The binder covers a patch of molybdopterin adenylyltransferase where helical segments meet short stretches of strand and loop. The surface mixes hydrophobic side chains with charged groups and exposed backbone.

Target sequence: MCDIMSDATSNTQTNAPTPTDSHRRHAQQGYTIEVATISTSRYQEHGSVQAPEDADDVSGAIIVDALRESGHTIRYTLLPDDLDMIQHWFAKAMDGDAIVTTGGTGLSPGDITIEAIRPLLGKEMPGFGEIFRLKSIDEIGYAAMLTRAIAGVARGRAVFCMPGSPNAVRLGIKIIAPEIGHVIEHARGRV

Starting minibinder: MKNLSNEEAREKLKKISDEDLKKELRGLSKSDFTLFLLFLFNDNPDGSVKGFKKKGDDIDYSRIIKNVLEVAEETGLKDVVEKVLG

In silico complex, binder last:
């Protein structure tokens, strides 16, 4: 029970009766999050699948499991490194509240996730990539300068793109999971 | 408009006047305009990407395309239309 101002039964209190209600409501519950793994080899082997275990996708499973544990509904997609397929999927993924991708962010010519998604962002959030690389230094040193990760907003949806290795997604999800709801609410003008 | 679900956006396109559609399109950033086109002409299972077929909805795509092309010319976004529509 809150103090005298928040207890409905108190003589002088005016506030609502539920003692920790504001903190319990603080963590917004289920958003729908669209998760995509971008991997040409995995797509060629497994085709279209709806769950990471159907493609032996360890990194996808880490993301899906962590976001479900946070209370979100997850829709999983496997995509090849194909610009048209990524962009058209992205447009359909606007049915959700947020987009999280893994894979296709390296520096080889076939790595095109960032090139496909960055032009579709209304605003970039460069702090995500900065924090990602800063934390990566603890694990891989100056090789972190090779790491590409981006985030932003599009049509009121939060968007995060990160590398595809299991270690990269473990790091990324530690950053994303606590903040994704806050980013969605900012994208929608609610904070 | 920006926070609409895809289904809400489709319903809006069925009812919106040409004048109001062009007003909304003129208000879009390049990224939102691009995303609108990608949404409008998204692939379907039979590969009918060309977007001029009505596939299970009542949207007049010829009318929408005419308005898109008009706005794209006015705002310097013809390259975006060409890239998305092929």
């Amino acid at each position: 029970m809150c103090d005298i101002m928040s207890d409905a039964t108190s003589n002088t209190q005016t506030n609502a009766p539920t003692p920790t209600d504001s903190h319990r409501r603080h963590a917004q519950q289920g958003y729908t999050i669209e998760v995509a793994t971008i991997s040409t080899s995995r797509y060629q082997e497994h085709g279209s699948v709806q769950a990471p275990e159907d493609a032996d996708d360890v990194s996808g499973a880490i993301i899906v499991d962590a976001l479900r544990e946070s209370g979100h509904t997850i829709r999983y997609t496997l995509l090849p490194d194909d610009l048209d397929m990524i962009q058209h999927w992205f447009a359909k993924a606007m049915d959700g509240d947020a987009i999280v991708t893994t894979g296709g962010t390296g520096l080889s010519p076939g790595d095109i996730t960032i090139e496909a998604i960055r032009p579709l962002l209304g605003k970039e959030m460069p702090g995500f990539g900065e924090i990602f690389r800063l934390k990566s230094i603890d694990e891989i040193g100056y090789a972190a300068m090779l790491t590409r990760a981006i985030a932003g907003v599009a049509r009121g949806r939060a968007v995060f793109c990160m590398p595809g290795s299991p270690n990269a997604v473990r790091l990324g999800i530690k950053i994303i999971a606590p903040e994704i709801g806050h980013v969605i609410e900012h994208a929608r003008g609610r904070v | 408009m920006k926070n609409l679900s895809n289904e809400e956006a489709r319903e809006k396109l069925k009812k919106i006047s040409d004048e109001d559609l062009k007003k909304e399109l003129r208000g879009l950033s390049k990224s939102d305009f691009t995303l609108f086109l990608l949404f409008l002409f998204n692939d379907n299972p039979d590969g009918s990407v060309k977007g001029f077929k009505k596939k299970g909805d009542d949207i007049d795509y010829s009318r929408i395309i005419k308005n898109v092309l008009e706005v794209a010319e006015e705002t310097g976004l013809k390259d975006v239309v060409e890239k998305v529509l092929g």

The binder has 86 residues, so any higher number belongs to the target. Its helix 3 lies against target Q87, H88, F90, A91 and L120, while its N-terminal loop and the start of helix 1 hydrogen-bond to K92, D95, R155 and R157. Each mutant is built on and compared with the template, the best design so far. All structures and effects are computed predictions, and real binding may differ.

## Mutant 1: S31F/D43N

In helix 3, S31 rests on target L120 and hydrogen-bonds to the L121 backbone, while D43 has no lasting contact. Introduced into the template, S31F/D43N produces a large predicted loss in binding. The binder cannot be placed reliably, perhaps because phenylalanine is too bulky for the serine's site.

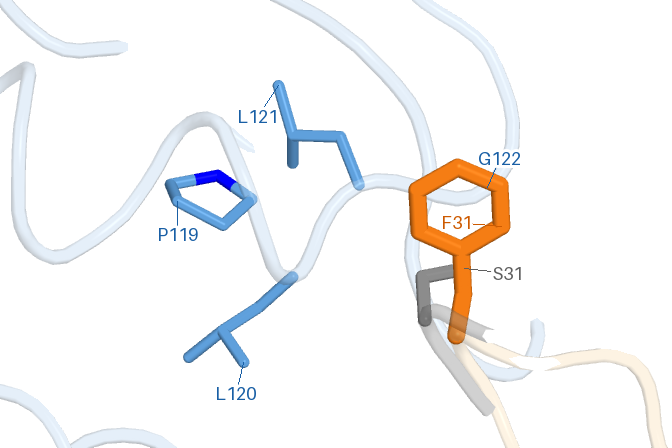
S31F beside target P119, L120, L121 and G122, with the old side chain gray, the new one orange and target residues blue. Here and below, any dashes link polar atoms that lie close in one sampled model; the text counts only contacts that most of the models share.

## Mutant 2: E7K/F41K

E7 in helix 1 makes no consistent contact, and F41 in helix 3 grazes target H88. The predicted binding call for E7K/F41K is a large gain. K41 now packs against H88, and K7 brushes D95. Reversing a negative charge near that aspartate may help, as may the closer fit at H88, but the effects cannot be separated. Both replacements enter the template.

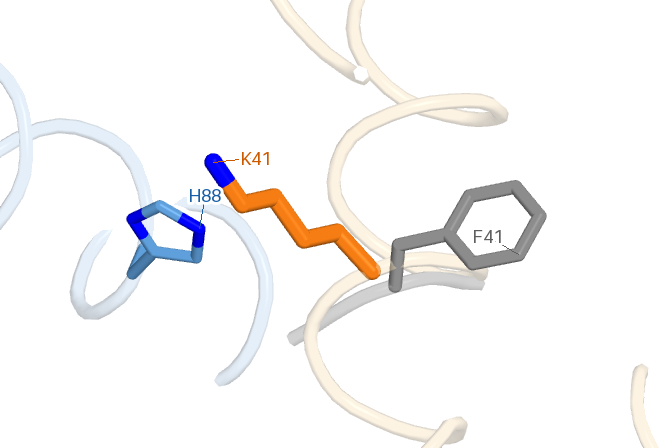
F41K beside target H88.

## Mutant 3: S5A/L35F

Loop residue S5 lightly touches target D95 and R157, while L35 in helix 3 sits against F90, L120 and R155. The binder is changed by S5A/L35F, and severe impairment of binding is predicted. No dependable arrangement emerges, possibly because the ring overfills the leucine's space.

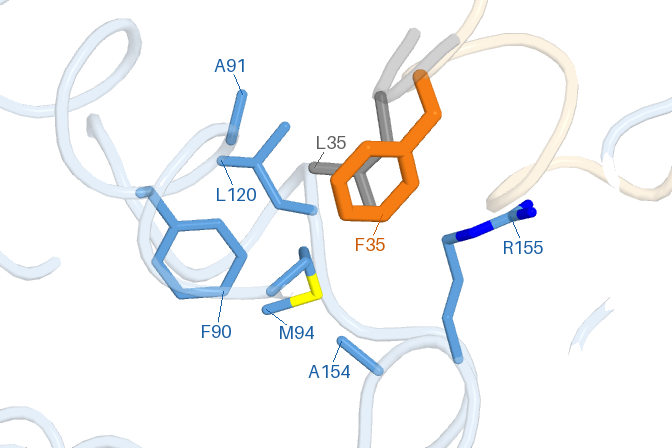
L35F among target F90, L120 and R155.

## Mutant 4: N3Y/L35Q

Loop residue N3 skims target R155, G156, R157 and R188, and L35 contacts F90, L120 and R155. Following N3Y/L35Q, the modelled complex shows greatly impaired binding. Y3 packs against R155 and G156, while Q35 keeps the leucine's neighbours and hydrogen-bonds to the L120 backbone. Burying a polar amide probably costs more than these contacts return.

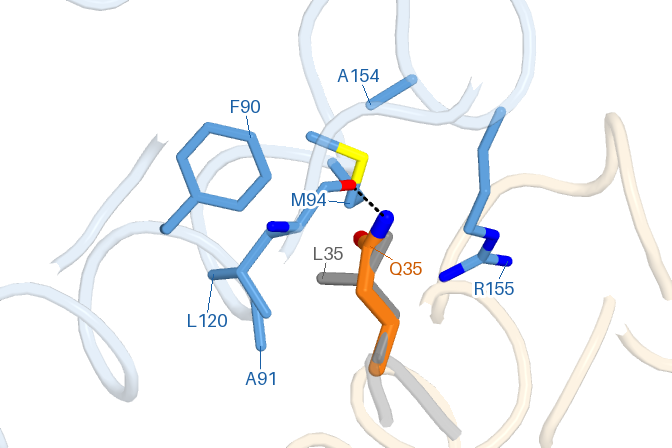
L35Q among target F90, L120 and R155.

## Mutant 5: S5H/N42T

S5 grazes target D95 and R157. N42 in helix 3 touches H88 and K92 and hydrogen-bonds to the H88 backbone. The predicted affinity of S5H/N42T comes out behind the template's. H5 finds no steady partner, and T42 meets H88 and A91 without the hydrogen bond. The binder also shifts, bringing its E24 near the like-charged target D3 and costing its N6 contacts with A91 and D95, which may explain the decline.

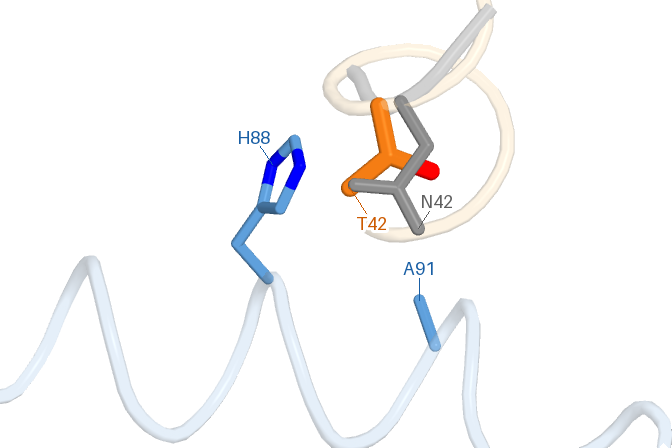
N42T beside target H88 and A91, with the old binder laid onto the new pose.

## Mutant 6: S31W/F39Y

S31 contacts target L120 and the L121 backbone, and F39, further along helix 3, just reaches A91. In the template, S31W/F39Y produces a large loss in computed binding. The binder's position becomes uncertain, consistent with crowding at 31, although Y39 may contribute.

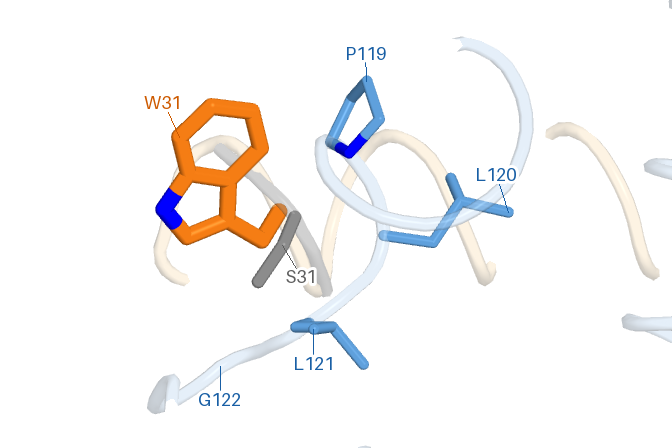
S31W beside target P119, L120, L121 and G122.

## Mutant 7: L35Q/K41I

L35 lies against target F90, L120 and R155, and K41 against H88. The binding prediction for L35Q/K41I is a heavy loss. There is no trustworthy pose to inspect, but a polar group in the hydrophobic site at 35 is again a suspect.

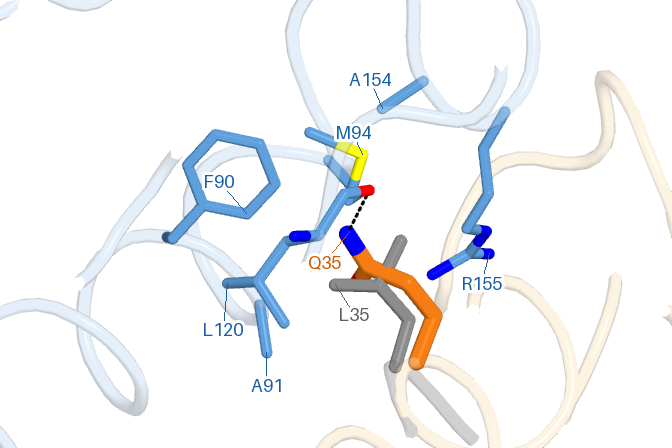
L35Q with target F90, A91, M94 and L120.

## Mutant 8: A9L

A9 in helix 1 has no regular contact with the target. When the binder is changed by A9L, what follows is a predicted enhancement of binding. L9 just reaches target R155, and binder N6 recovers a hydrogen bond to that arginine, lost in mutant 2. Leucine may help hold the arginine in place. A9L joins the template.

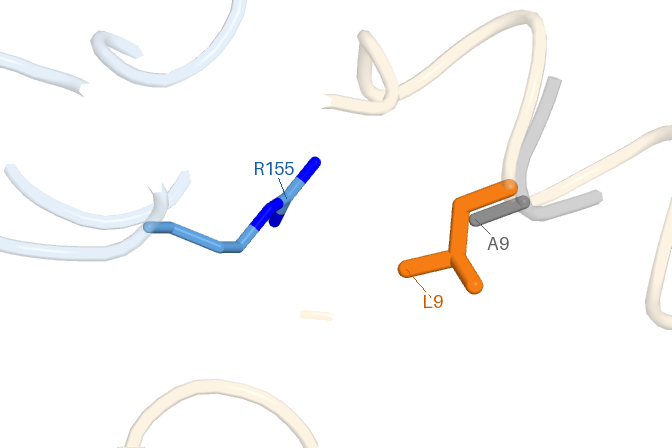
A9L beside target R155.

## Mutant 9: S31T/L35Y

S31 meets target L120 and the L121 backbone, and in this template L35 rests on F90. Following S31T/L35Y, the complex is predicted to bind far more weakly. No reliable placement is found. Tyrosine may be too large, as suspected for phenylalanine, though threonine's extra methyl group could also interfere.

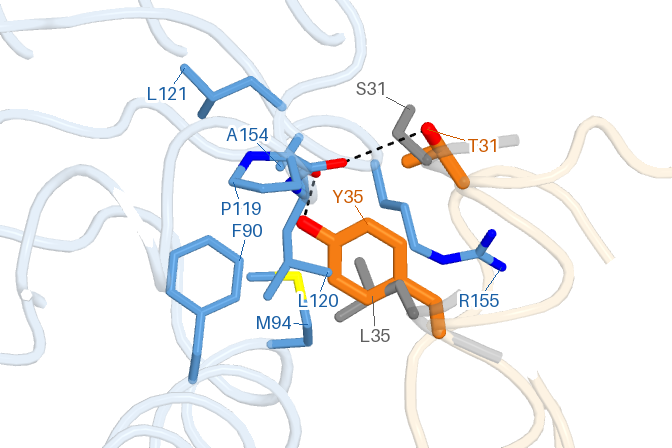
L35Y and S31T near target F90, L120, L121 and R155.

## Mutant 10: L35Q

L35, which packs against target F90, is now replaced alone. Set against the template, the L35Q variant comes out far behind in predicted affinity. Q35 touches F90, L120 and R155 and hydrogen-bonds to the L120 backbone, while binder N6 loses its bond to the K92 backbone. Glutamine by itself is enough for the drop, probably because one hydrogen bond cannot repay stripping water from its amide.

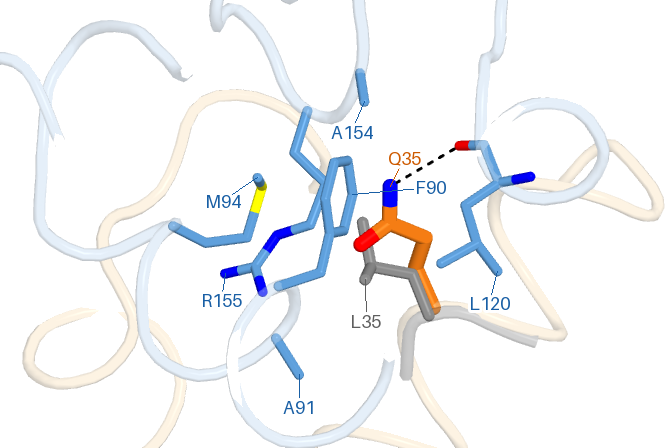
L35Q among target F90, L120 and R155.

## Mutant 11: L9Y/D32L

L9 and the helix 3 residue D32 both brush target R155. Introducing L9Y/D32L produces a steep loss in expected binding. Y9 packs against R155, L32 stays marginal, and binder N6 loses its bond to the K92 backbone. Removing a negative charge near the arginine could be responsible, as could the added bulk at 9.

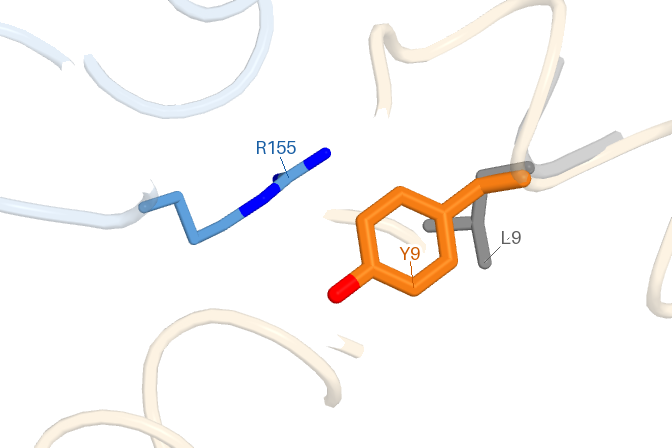
L9Y beside target R155.

## Mutant 12: D32H/L38Q

D32 grazes target R155, and L38 in helix 3 covers Q87, H88 and L120. The computed binding call for D32H/L38Q is a large loss. H32 reaches G122 and bonds to the R155 backbone, while Q38 hydrogen-bonds to Q87 but leaves H88 and L120. The lost hydrophobic packing, the lost charge or both probably outweigh the new bonds.

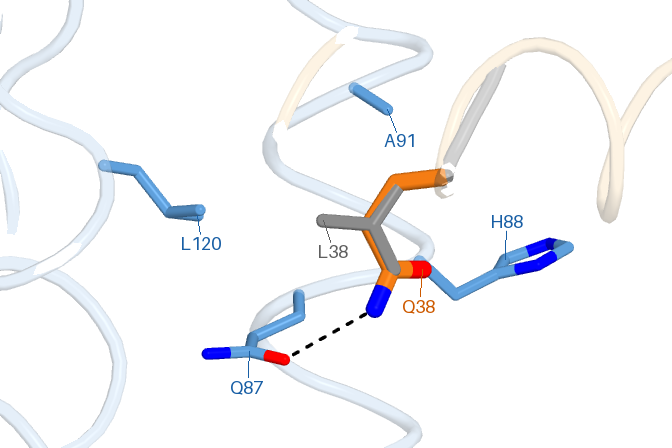
L38Q among target Q87, H88, A91 and L120.

## Mutant 13: S5K/S31Y

S5 skims target M94, D95, R155 and R157, and S31 contacts L120 and the L121 backbone. The binder is changed by S5K/S31Y, and a major impairment follows in modelled binding. K5 engages D95 and forms a salt bridge with D97, while Y31 lies over P119, L121 and G122. These contacts look favorable and do not explain the result, though the serine's hydrogen bond is gone.

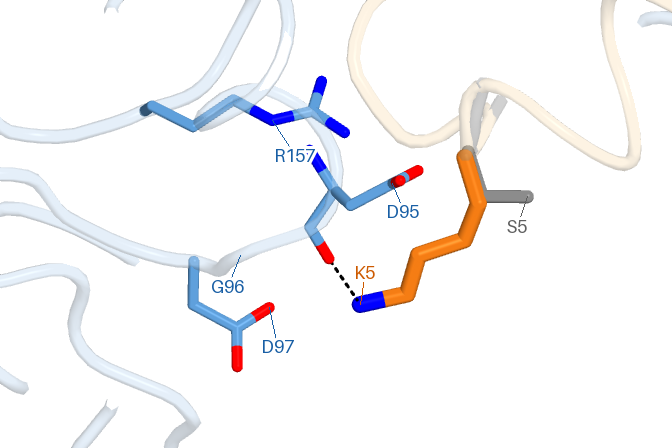
S5K near target D95, G96, D97 and R157, with the old binder laid onto the new pose.

## Mutant 14: N6E

N6 in helix 1 hydrogen-bonds to target R155 and the A91 and K92 backbones, and its own backbone bonds to D95. Following N6E, the complex shows sharply impaired binding in the prediction. E6 gains a salt bridge with K92 but loses the asparagine's side-chain bonds. It also puts a negative charge beside D95, where repulsion likely adds to the cost.

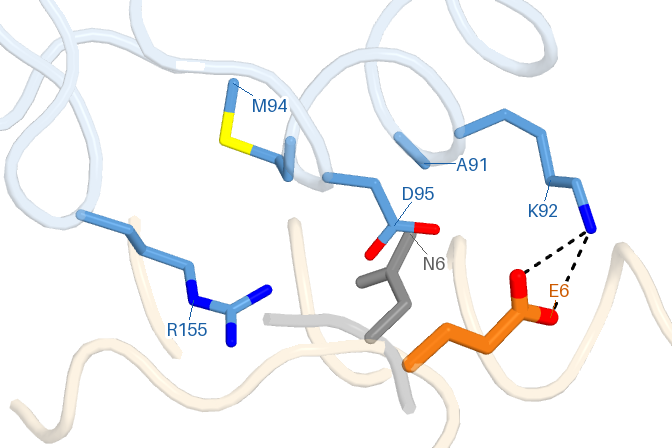
N6E among target A91, K92, D95 and R155.

## Mutant 15: N6K/K41E

N6 links target A91, K92, D95 and R155, and K41 leans on H88. The expected affinity of N6K/K41E falls behind the template's. E41 hydrogen-bonds to H88, but K6 merely packs against D95. A complementary charge at 6 seems a poor substitute for the hydrogen bonds, although E41 may share the blame.

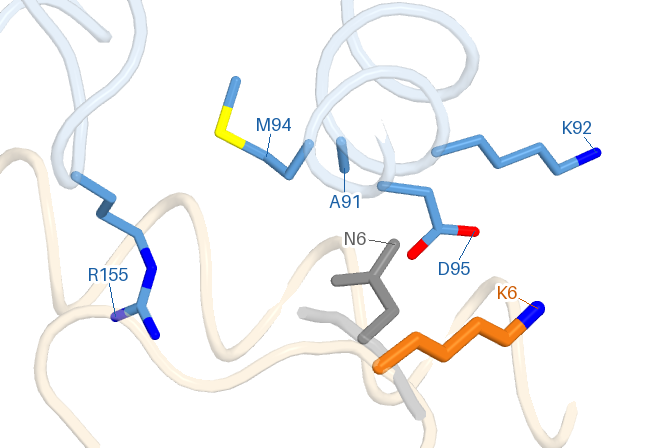
N6K among target A91, K92, D95 and R155.

## Mutant 16: S5Q/N6W

S5 makes only glancing contacts around target D95, while N6 bonds to A91, K92, D95 and R155. Introduced into the template, S5Q/N6W produces a predicted loss in binding. Q5 packs against D95, and W6 spreads over A91, M94, D95 and R155. Position 6 no longer bonds to K92 or R155, nor binder L4 to R157, suggesting that broader packing does not make up for these bonds.

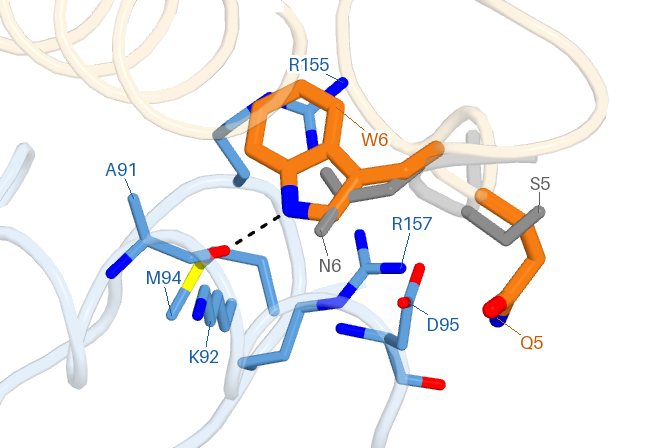
N6W and S5Q near target A91, M94, D95, R155 and R157.

## Mutant 17: L4Y/F39K

The backbone of loop residue L4 hydrogen-bonds to target R155 and R157, and F39 grazes A91. The predicted binding call for L4Y/F39K is a loss. K39 remains peripheral, Y4 keeps only the R157 bond, and binder N6 trades its bonds to K92 and R155 for one to D95. Tyrosine may unsettle the loop, though it is not tested alone.

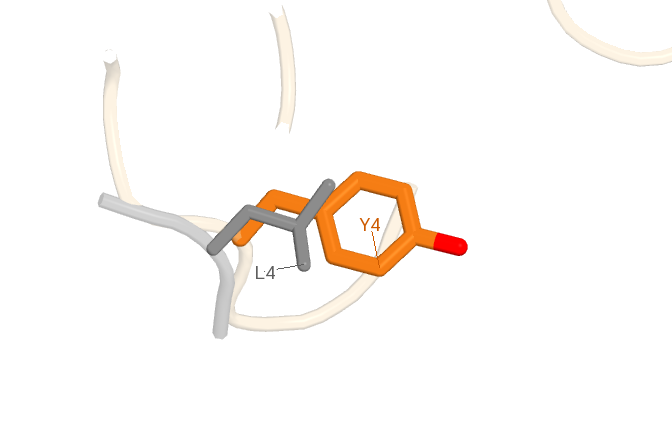
L4Y, with no target residue close enough to be drawn.

## Mutant 18: D32E/N42V

D32 lightly touches target R155, while N42 hydrogen-bonds to H88 and packs against H88 and K92. Changing the binder by D32E/N42V brings a predicted enhancement of binding. E32 has no steady contact, V42 nestles against H88, A91 and K92, and the backbone of binder K7 gains a bond to D95. Nonpolar valine may suit this surface better than the similarly shaped threonine of mutant 5, but neither is tested alone. Both D32E and N42V are kept.

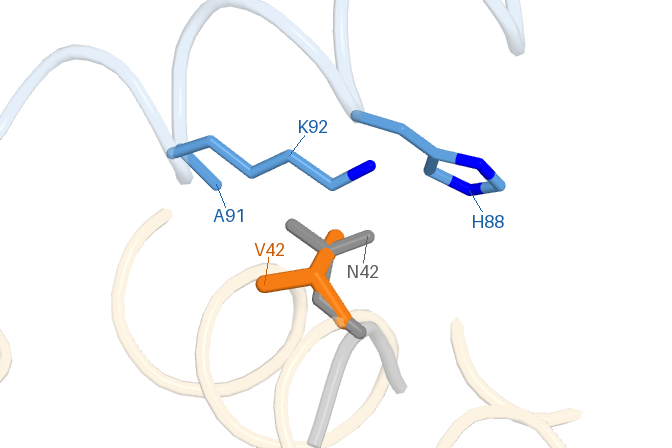
N42V beside target H88, A91 and K92.

## What the target wants

The best design overall carries E7K/A9L/D32E/F41K/N42V. Its interface is modelled with confidence, and it is predicted to bind far better than the start.

Final sequence: MKNLSNKELREKLKKISDEDLKKELRGLSKSEFTLFLLFLKVDNPDGSVKGFKKKGDDIDYSRIIKNVLEVAEETGLKDVVEKVLG

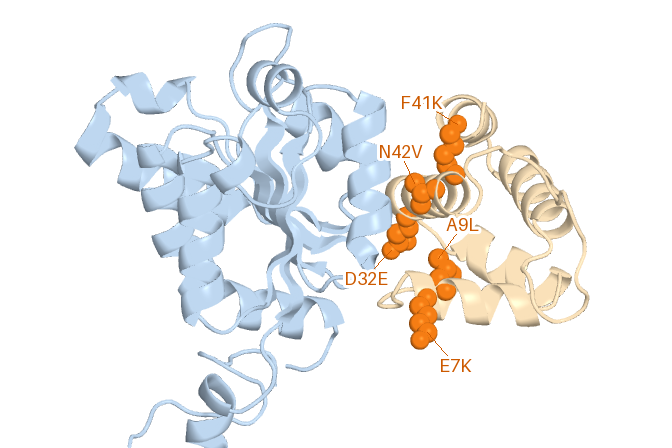
The final complex, with the target pale blue, the binder pale orange and side chains that differ from the start as orange spheres.

Along binder helix 3, the predictions favor leucine at 35 against target F90 and, less certainly, leucine at 38 and a small serine at 31 beside L120 and L121. At the N-terminal end, they favor asparagine at 6, bonding to target backbone and R155, together with a loop whose backbone reaches R155 and R157, and leucine at 9. Lysines at 7 and 41 are supported as a pair, as are glutamate at 32 and valine at 42.

The predictions argue against glutamine at 35 and a negative charge at 6 beside target D95. Paired replacements also caution against aromatic rings at 31 or 35, a polar residue at 38 and removing the acid at 32. On this surface, an added hydrogen bond or salt bridge is not expected to pay if it sacrifices hydrophobic packing or the bonds made by binder N6.